User: The target is an ABM domain-containing protein from Streptomyces, with this sequence: MPTFINKLTVQGDINEFLAAKEAITAFMSSQPGHIGNQTLRSLSEPGVFVEVAHWDDPAAHQAAVSSAEFRSLVAPLAALAKPEPGLFEVVESGARLQEDGTYA

The starting binder is a nanobody, numbered sequentially along its chain: ELQLVESGGGLVQAGGSLTVSCAASGRTSSINVMAWSRQAPGKERELVAGITRDGRTFYADTVKGRFTISRDNAKNTLYLQMNSLKPEDTAMYYCAAVPGGRRGPNGKPIYWGQGTQVTVSG

Co-folded model of the target and the binder:
């Protein structure tokens, strides 16, 4: 299961960054093959965030990020934060499973 | 099912002001983010401004300080107040609605209006 991880260092207004990020999350959650996401905020560096998103396959992720809609939505975010993105695969998992077969 | 209808476009002189609006109808209760995008001839569509359900806003750098997005959740209407208009603001302006939530393997699409033309002369 491909996992997209993007470290986002906010350089602009954090509230505006979070609003722009919410638009991207809403778009991505509507795309074929998007499984889910978490947006994490650093406990030690309050202006640093990490986006974690899970996809069915790399082609689904590529289709979403190649769209004109995504490019337009990401432009305001890119003005507010420095991204460090990457696409990863899981090589080990050790989290406790929930009773429904998911882990939180 | 969700329908978006823009209005208020027209011809305006450089330095002038104009408000465009977008009426949403149908299944509106799940709309998370509304936005204005624009497309000039021969260019890609670009996001101009967006607003969350709870009223937080974001803007393209090219319009920040000149344009104001707002929404009336009771009327399901989105507004864009455009001040200090420039010829480069000439474009077709599109309303967009991004629903919240997720459906199985087929997510909900972004909904688009048909657009309203804004032309800035001078």
């Amino acid at each position: 299961m491909p996992t997209f991880i993007n470290k986002l260092t906010v350089q602009g207004d954090i509230n505006e960054f979070l609003a722009a990020k919410e638009a991207i999350t809403a778009f991505m959650s509507s795309q074929p093959g998007h499984i889910g996401n978490q947006t994490l905020r650093s406990l030690s560096e309050p202006g640093v965030f990490v986006e974690v998103a899970h996809w069915d396959d790399p082609a689904a992720h590529q289709a979403a990020v190649s769209s004109a809609e995504f490019r337009s939505l990401v432009a305001p975010l890119a003005a507010l934060a420095k991204p460090e993105p990457g696409l990863f695969e899981v090589v080990e998992s050790g989290a406790r499973l929930q009773e429904d077969g998911t882990y939180a | 099912e969700l329908q978006l209808v823009e209005s208020g476009g027209g011809l305006v002189q450089a330095g002038g002001s104009l408000t465009v609006s977008c009426a949403a109808s149908g299944r509106t209760s799940s709309i998370n983010v509304m936005a204005w995008s624009r497309q000039a001839p021969g260019k890609e569509r670009e996001l101009v401004a967006g607003i969350t359900r709870d009223g937080r806003t974001f803007y393209a750098d090219t319009v920040k300080g000149r344009f104001t997005i707002s929404r009336d959740n009771a009327k399901n209407t989105l507004y864009l107040q455009m001040n200090s208009l420039k010829p480069e603001d000439t474009a077709m302006y599109y309303c967009a609605a991004v629903p919240g939530g997720r459906r199985g393997p087929n997510g909900k699409p972004i909904y688009w209006g048909q657009g309203t033309q804004v032309t800035v002369s001078g």

Reply: Every structure and binding outcome here comes from a model, and none is measured.

User: The first design changes the binder's phenylalanine 58 to tyrosine. In CDR2, Phe58 rests against the target's Glu16, Ala19, Ala20, Ala23 and Pro76. Does the replacement favour binding or disfavour it?

Reply: Disfavours it strongly, in the prediction. The model finds no reliable placement for this binder. The ring's surroundings are largely nonpolar, so an added hydroxyl may lack both room and a hydrogen-bond partner. The starting binder remains the parent sequence, the best so far on which each replacement is made.

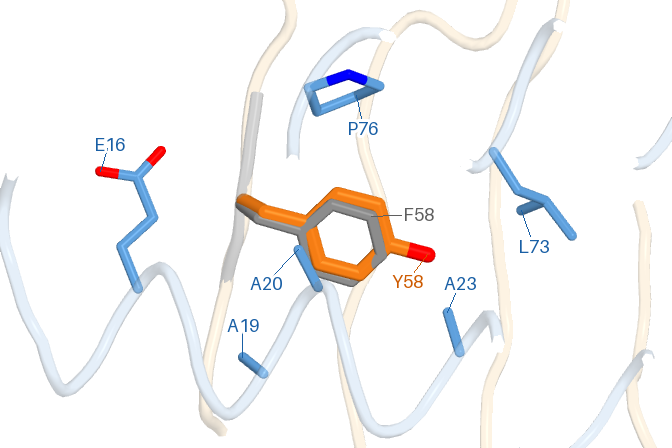
Phenylalanine 58 to tyrosine is overlaid on the parent pose, with the old side chain gray, the new one orange, and target Glu16, Ala19, Ala20, Ala23, Leu73 and Pro76 blue. Each close-up shows one of several predicted models, with close polar atoms joined by dashes; the text goes by what most predictions agree on, which may be fewer bonds.

User: In CDR3, the binder's Lys108 makes a backbone hydrogen bond to target Ser30. Good or bad for binding: lysine 108 to arginine?

Reply: Neither good nor bad, as modelled. Arg108 still bonds to Ser30 through its backbone, which probably makes the side chain less important. Binder Asn32 and Leu47 lose their packing against target Glu22 and Ser72, respectively. Lys108 stays.

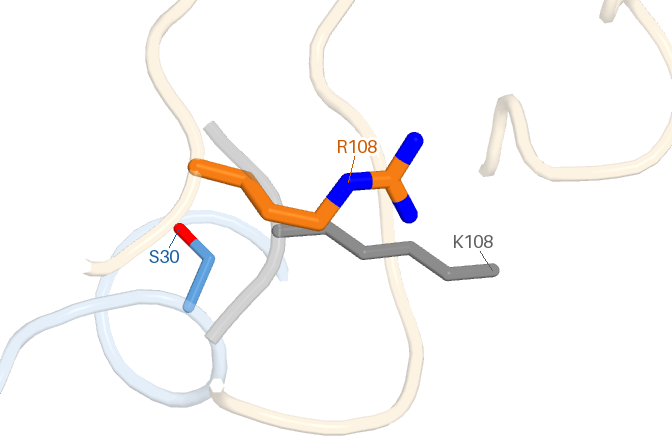
Lysine 108 to arginine is shown beside target Ser30.

User: Val98, also in CDR3, lies against the target's Ala26 and Phe27. Does valine 98 to isoleucine compromise binding relative to the parent sequence?

Reply: No, it's a large predicted improvement. Ile98 touches the same residues, and its extra carbon plausibly fills the space against this hydrophobic stretch of helix more completely. Ile98 joins the parent sequence.

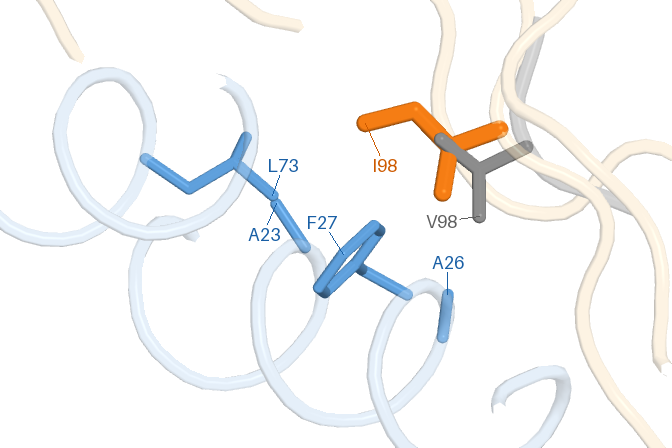
Valine 98 to isoleucine is shown with target Ala23, Ala26, Phe27 and Leu73.

User: Arg56 in CDR2 forms a salt bridge with target Glu22. Does arginine 56 to leucine favour binding or disfavour it?

Reply: The prediction strongly disfavours it. Leu56 only grazes target Asn15 and Ala19, and binder Asn32 loses contact with Glu22. A short, neutral side chain cannot replace the charge pairing, which is the likely cost. Arg56 is kept.

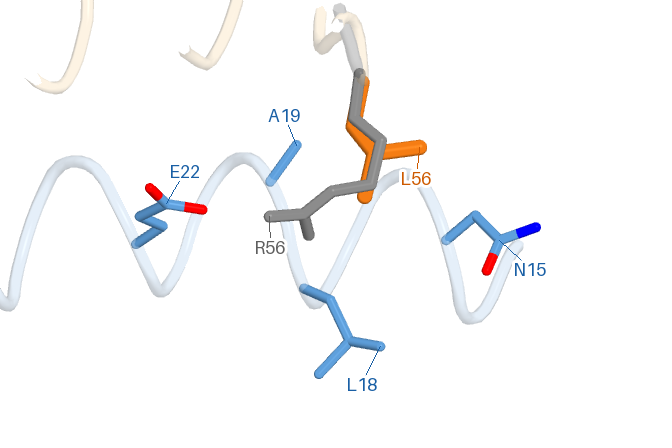
Arginine 56 to leucine appears with target Asn15, Leu18, Ala19 and Glu22.

User: Val33 in CDR1 sits against target Glu22 and Ala23. Good or bad for binding: valine 33 to threonine?

Reply: Very bad, according to the model, which settles on no dependable binding arrangement. Threonine has nearly valine's shape but trades a methyl for a hydroxyl, suggesting that this spot needs a nonpolar surface. Val33 stays.

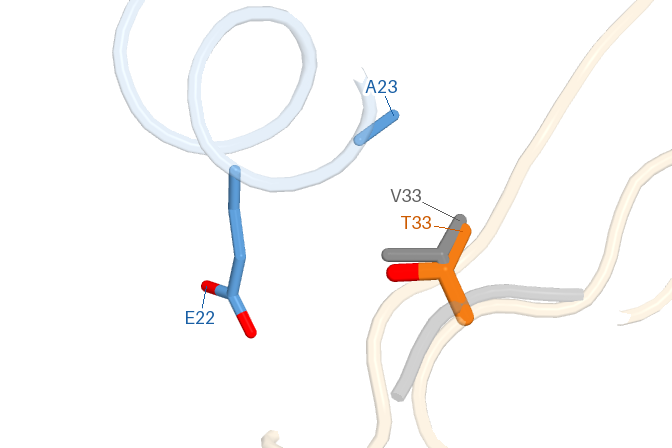
Valine 33 to threonine is overlaid on the parent pose near target Glu22 and Ala23.

User: At that same contact with target Glu22 and Ala23, does valine 33 to leucine compromise binding relative to the parent sequence?

Reply: Yes, predicted binding suffers badly, and the pose is again uncertain. Leucine is nonpolar but longer, and branches farther from the backbone. Together with threonine, it suggests that both shape and hydrophobicity matter here, so valine remains.

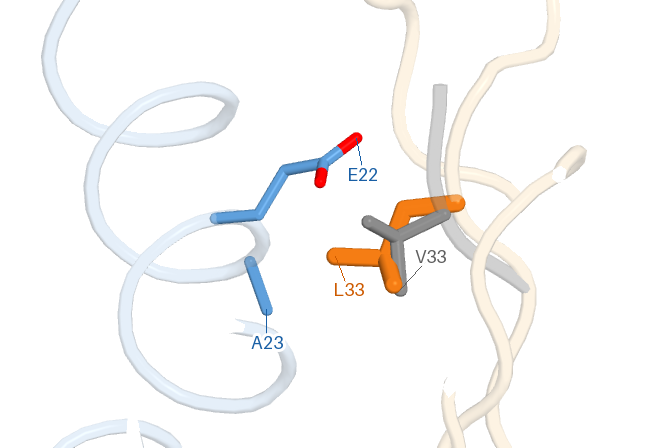
Valine 33 to leucine is laid onto the parent pose beside target Glu22 and Ala23.

User: The backbone of Tyr59 in CDR2 hydrogen-bonds to target Glu16. Does tyrosine 59 to aspartate favour binding or disfavour it?

Reply: Disfavours it by a wide computed margin. There is no trustworthy pose from which to read contacts. Aspartate may repel the nearby Glu16, and losing the ring could also unsettle the binder locally. Tyr59 is retained.

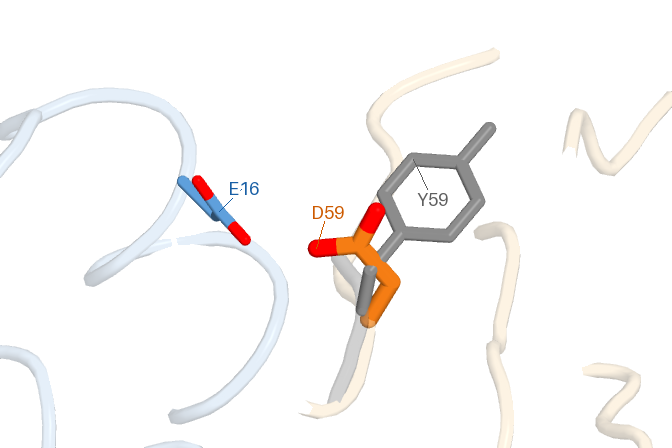
Tyrosine 59 to aspartate is overlaid on the parent pose next to target Glu16.

User: Take Tyr59 again, with its backbone bond to target Glu16. Good or bad for binding: tyrosine 59 to arginine?

Reply: Bad, in the prediction. The backbone bond survives, but the binder's framework Lys64 loses its salt bridge to Glu16. Since either charge at position 59 does worse, tyrosine may help to hold this region in shape. It stays.

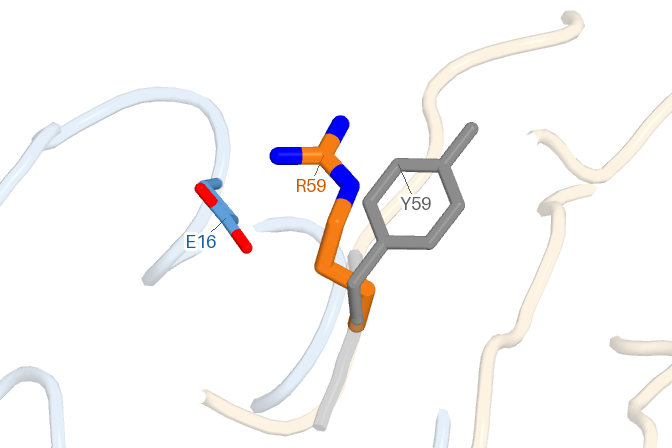
Tyrosine 59 to arginine is shown with target Glu16.

User: Asn106 in CDR3 only brushes target Pro32. Does asparagine 106 to leucine compromise binding relative to the parent sequence?

Reply: No, it is predicted to roughly match it. Leu106 makes marginal contact with target Ser30 instead, probably burying too little surface for its hydrophobicity to matter. The parent sequence is unchanged.

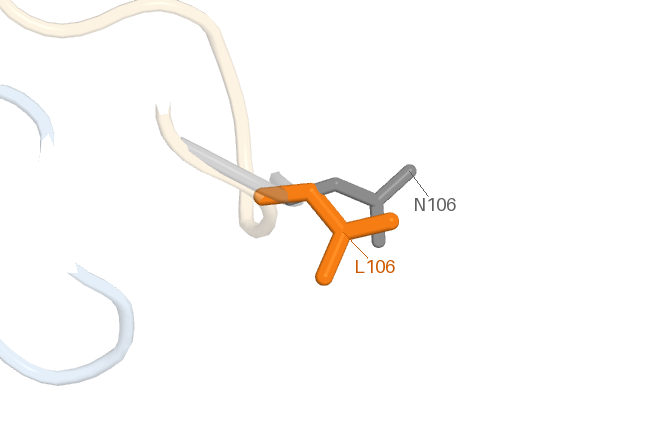
Asparagine 106 to leucine is shown with no target residue close enough to draw.

User: Back in CDR2, Arg56 pairs with target Glu22. Does arginine 56 to methionine favour binding or disfavour it?

Reply: Disfavours it heavily, as modelled, and the binder cannot be placed with any certainty. Methionine is long and flexible but uncharged, so reach alone seems no substitute for the salt bridge. Arg56 remains.

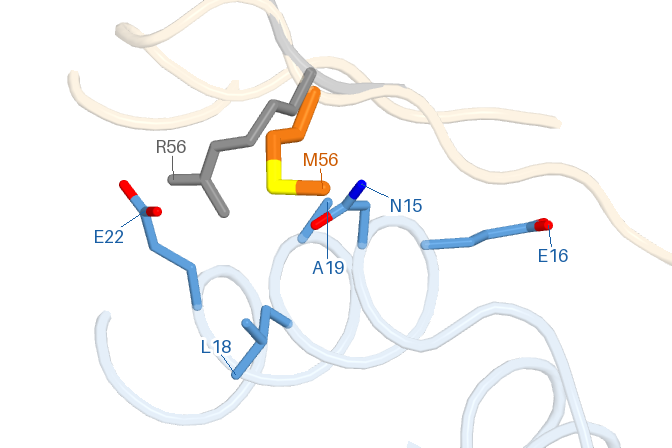
Arginine 56 to methionine is laid onto the parent pose with target Asn15, Glu16, Leu18, Ala19 and Glu22.

User: Gly101 in CDR3 makes a backbone hydrogen bond to target Ser29. Good or bad for binding: glycine 101 to leucine?

Reply: Bad, the model indicates. The hydrogen bond disappears, and Leu101 scarcely reaches Ser29. Glycine's small size and flexibility probably let the loop backbone approach the target helix, so Gly101 is kept.

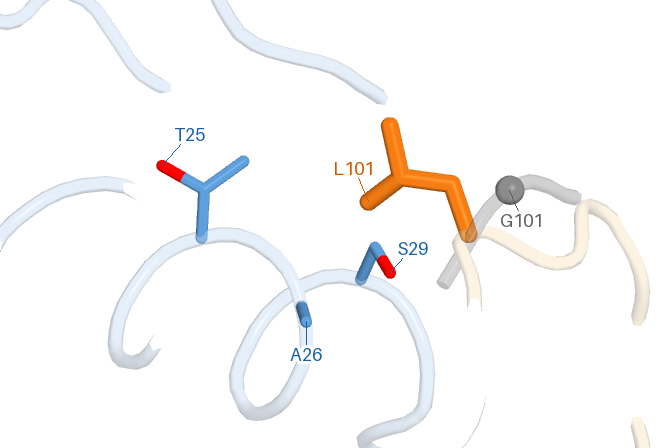
Glycine 101 to leucine appears beside target Thr25, Ala26 and Ser29.

User: In the current parent sequence, Asn32 of CDR1 rests on target Glu22 and Ala26. Does asparagine 32 to arginine compromise binding?

Reply: No, it's a predicted improvement. Arg32 keeps the contact with Ala26 and forms a salt bridge with Glu22, while binder Arg103 gains a hydrogen bond to the backbone of target Ile35. Giving Glu22 another positive partner is the likely benefit. Arg32 is carried forward.

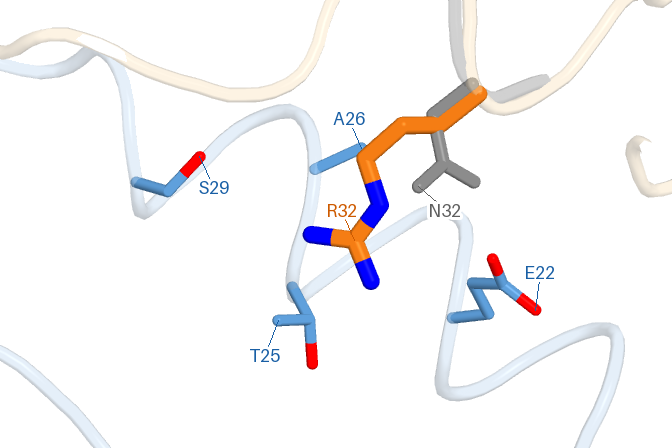
Asparagine 32 to arginine is shown with target Glu22, Thr25, Ala26 and Ser29.

User: The binder's Phe58 covers target Glu16, Ala19, Ala20, Ala23 and Pro76. Does phenylalanine 58 to leucine favour binding or disfavour it?

Reply: Disfavours it sharply, in the model. Leu58 keeps the other contacts but no longer reaches Ala23, and binder Arg103 loses its bond to target Ile35. Binder Leu47 and Arg56 gain contacts with target Pro76 and Leu18, respectively, which apparently cannot make up for the broad ring. Phe58 stays.

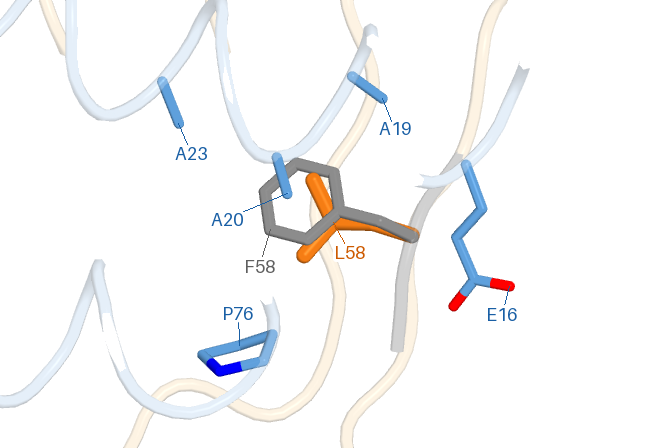
Phenylalanine 58 to leucine is shown among target Glu16, Ala19, Ala20, Ala23 and Pro76.

User: Binder Arg56 still has its salt bridge to target Glu22. Good or bad for binding: arginine 56 to tyrosine?

Reply: Bad, as computed. Tyr56 lies against target Asn15 and the salt bridge is gone. Elsewhere, binder Arg32 gains a hydrogen bond to target Ser29, binder Ile98 reaches target Ala23, and binder Leu47 rearranges its bond with target Ser72. As with leucine and methionine, the missing charge is the probable cost. Arg56 is retained.

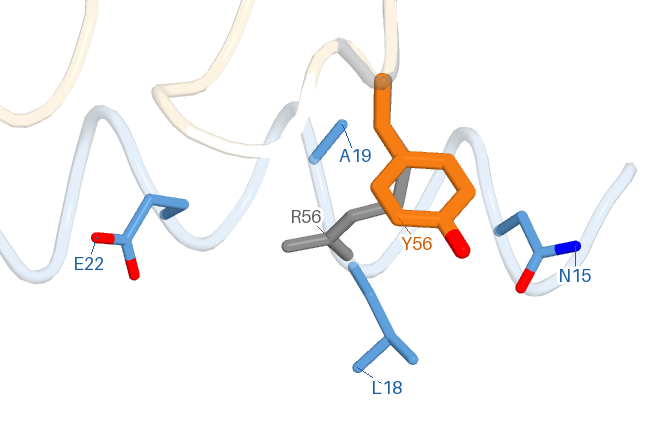
Arginine 56 to tyrosine appears with target Asn15, Leu18, Ala19 and Glu22.

User: Gly107 in CDR3 just grazes target Ser30. Does glycine 107 to aspartate compromise binding relative to the parent sequence?

Reply: No, predicted binding improves. Asp107 itself makes no lasting contact with the target. Binder Leu47 gains packing against target Pro76, and binder Pro109 against target Phe27, while the hydrogen bonds from binder Arg103 and Lys108 to target Ile35 and Ser30 are lost. The loop may settle differently, though the contacts give no clear explanation. Asp107 enters the parent sequence.

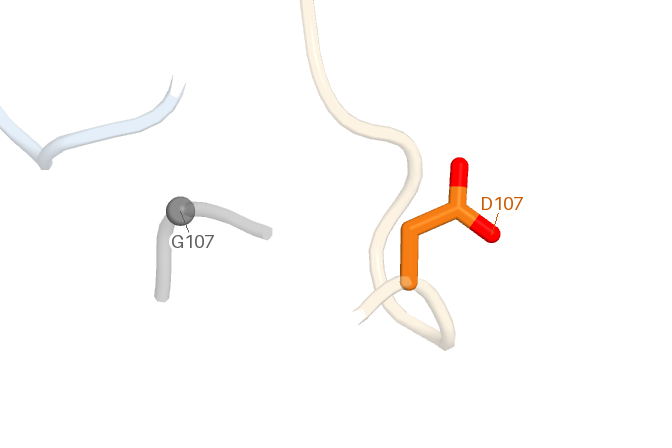
Glycine 107 to aspartate is shown with the old binder laid onto the new pose and no target residue near enough to draw.

User: Arg102 in CDR3 has only a glancing contact with target Ser29. Does arginine 102 to lysine favour binding or disfavour it?

Reply: Neither, it seems from the prediction. Lys102 hydrogen-bonds to the backbone of target His34. The charge is conserved, and the new bond may do little more than replace one with water. Arg102 stays.

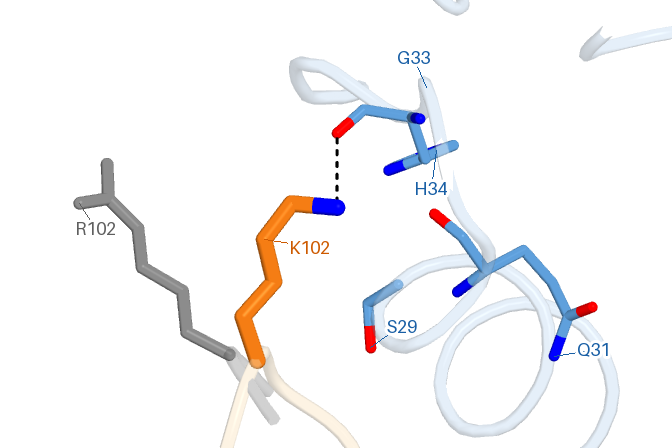
Arginine 102 to lysine is shown near target Ser29, Gln31, Gly33 and His34.

User: Consider binder Phe58 again, against target Glu16, Ala19, Ala20, Ala23 and Pro76. Good or bad for binding: phenylalanine 58 to methionine?

Reply: Bad, by the model's estimate. Like leucine, Met58 misses Ala23 while keeping the rest, and binder Arg56 picks up target Leu18. A flexible chain probably covers this patch less fully than a flat ring. Phe58 remains.

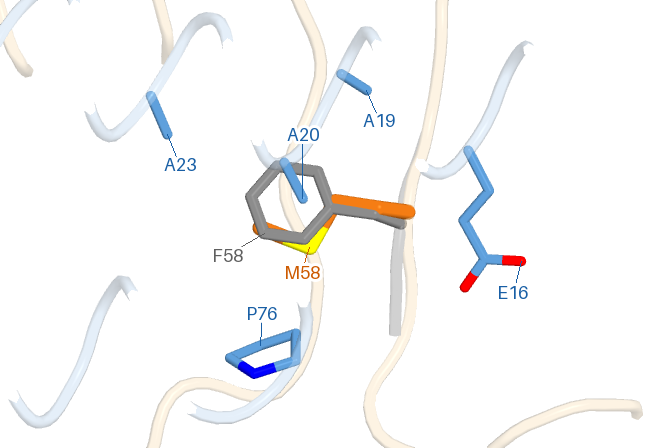
Phenylalanine 58 to methionine appears among target Glu16, Ala19, Ala20, Ala23 and Pro76.

User: Arg103 in CDR3 now has no consistent contact with the target. Does arginine 103 to tyrosine compromise binding relative to the parent sequence?

Reply: No, the two are about level in predicted binding. Tyr103 finds no stable partner either, which may explain the tolerance. Binder Leu47 loses contact with target Leu73 at no evident cost. Arg103 is kept.

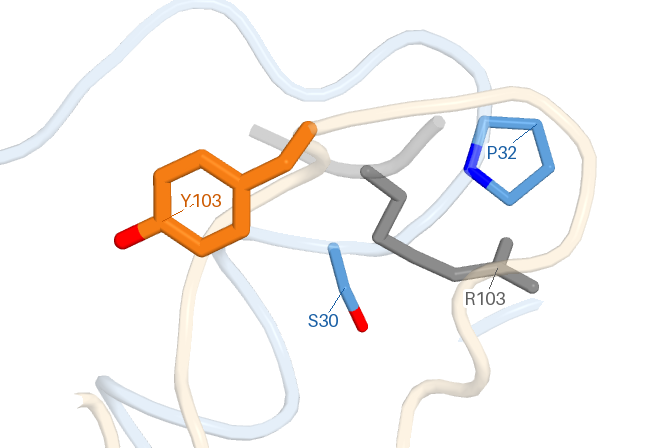
Arginine 103 to tyrosine is shown with target Ser30 and Pro32.

User: Arg32 in CDR1 pairs with target Glu22 and leans on Ala26. Does arginine 32 to isoleucine favour binding or disfavour it?

Reply: Disfavours it, as predicted. Ile32 touches both residues but cannot form the salt bridge, again pointing to the value of positive charge here. Binder Val33 also loses contact with target Glu22, and binder Leu47 with target Pro76. Arg32 stays.

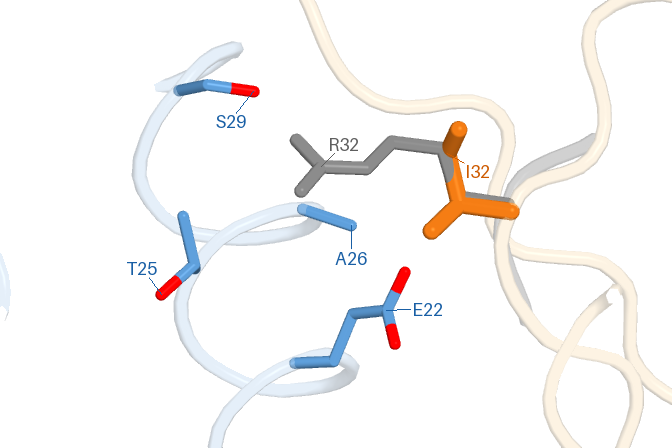
Arginine 32 to isoleucine appears beside target Glu22, Thr25, Ala26 and Ser29.

User: Which design is best overall?

Reply: The one combining valine 98 to isoleucine, asparagine 32 to arginine and glycine 107 to aspartate. It is predicted to bind far better than the start, and its interface is modelled with confidence.

Its sequence is: ELQLVESGGGLVQAGGSLTVSCAASGRTSSIRVMAWSRQAPGKERELVAGITRDGRTFYADTVKGRFTISRDNAKNTLYLQMNSLKPEDTAMYYCAAIPGGRRGPNDKPIYWGQGTQVTVSG

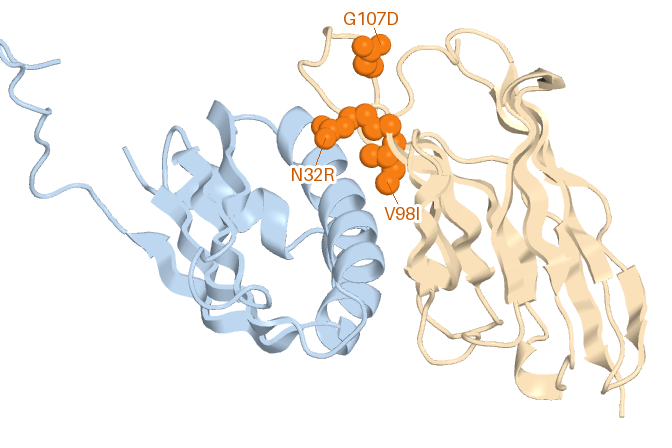
The whole final complex shows the target in pale blue and the binder in pale orange, with side chains that differ from the start as orange spheres.

User: What does this target want from a binder?

Reply: The predictions favour closely fitted nonpolar side chains against its helices. That means phenylalanine at binder position 58, over target Ala19, Ala20, Ala23 and Pro76; valine at 33, beside target Glu22 and Ala23; and isoleucine at 98, on target Ala26 and Phe27. They also favour arginines at binder positions 32 and 56 to pair with target Glu22.

Around that core, they favour keeping binder Tyr59 and Gly101, whose backbones bond to target Glu16 and Ser29, and placing aspartate at 107, where the benefit looks indirect. Framework Glu44 and Lys64 form salt bridges with target Arg71 and Glu16, and binder Leu47, Pro109 and Ile110 add packing, though no replacement tests these positions. The replacements at binder positions 102, 103, 106 and 108 make little predicted difference.

The changes to avoid in the binder, on these predictions, are adding a hydroxyl or removing the ring at 58, adding polarity or length at 33, removing the positive charge at 32 or 56, introducing a charge at 59, and adding bulk at 101.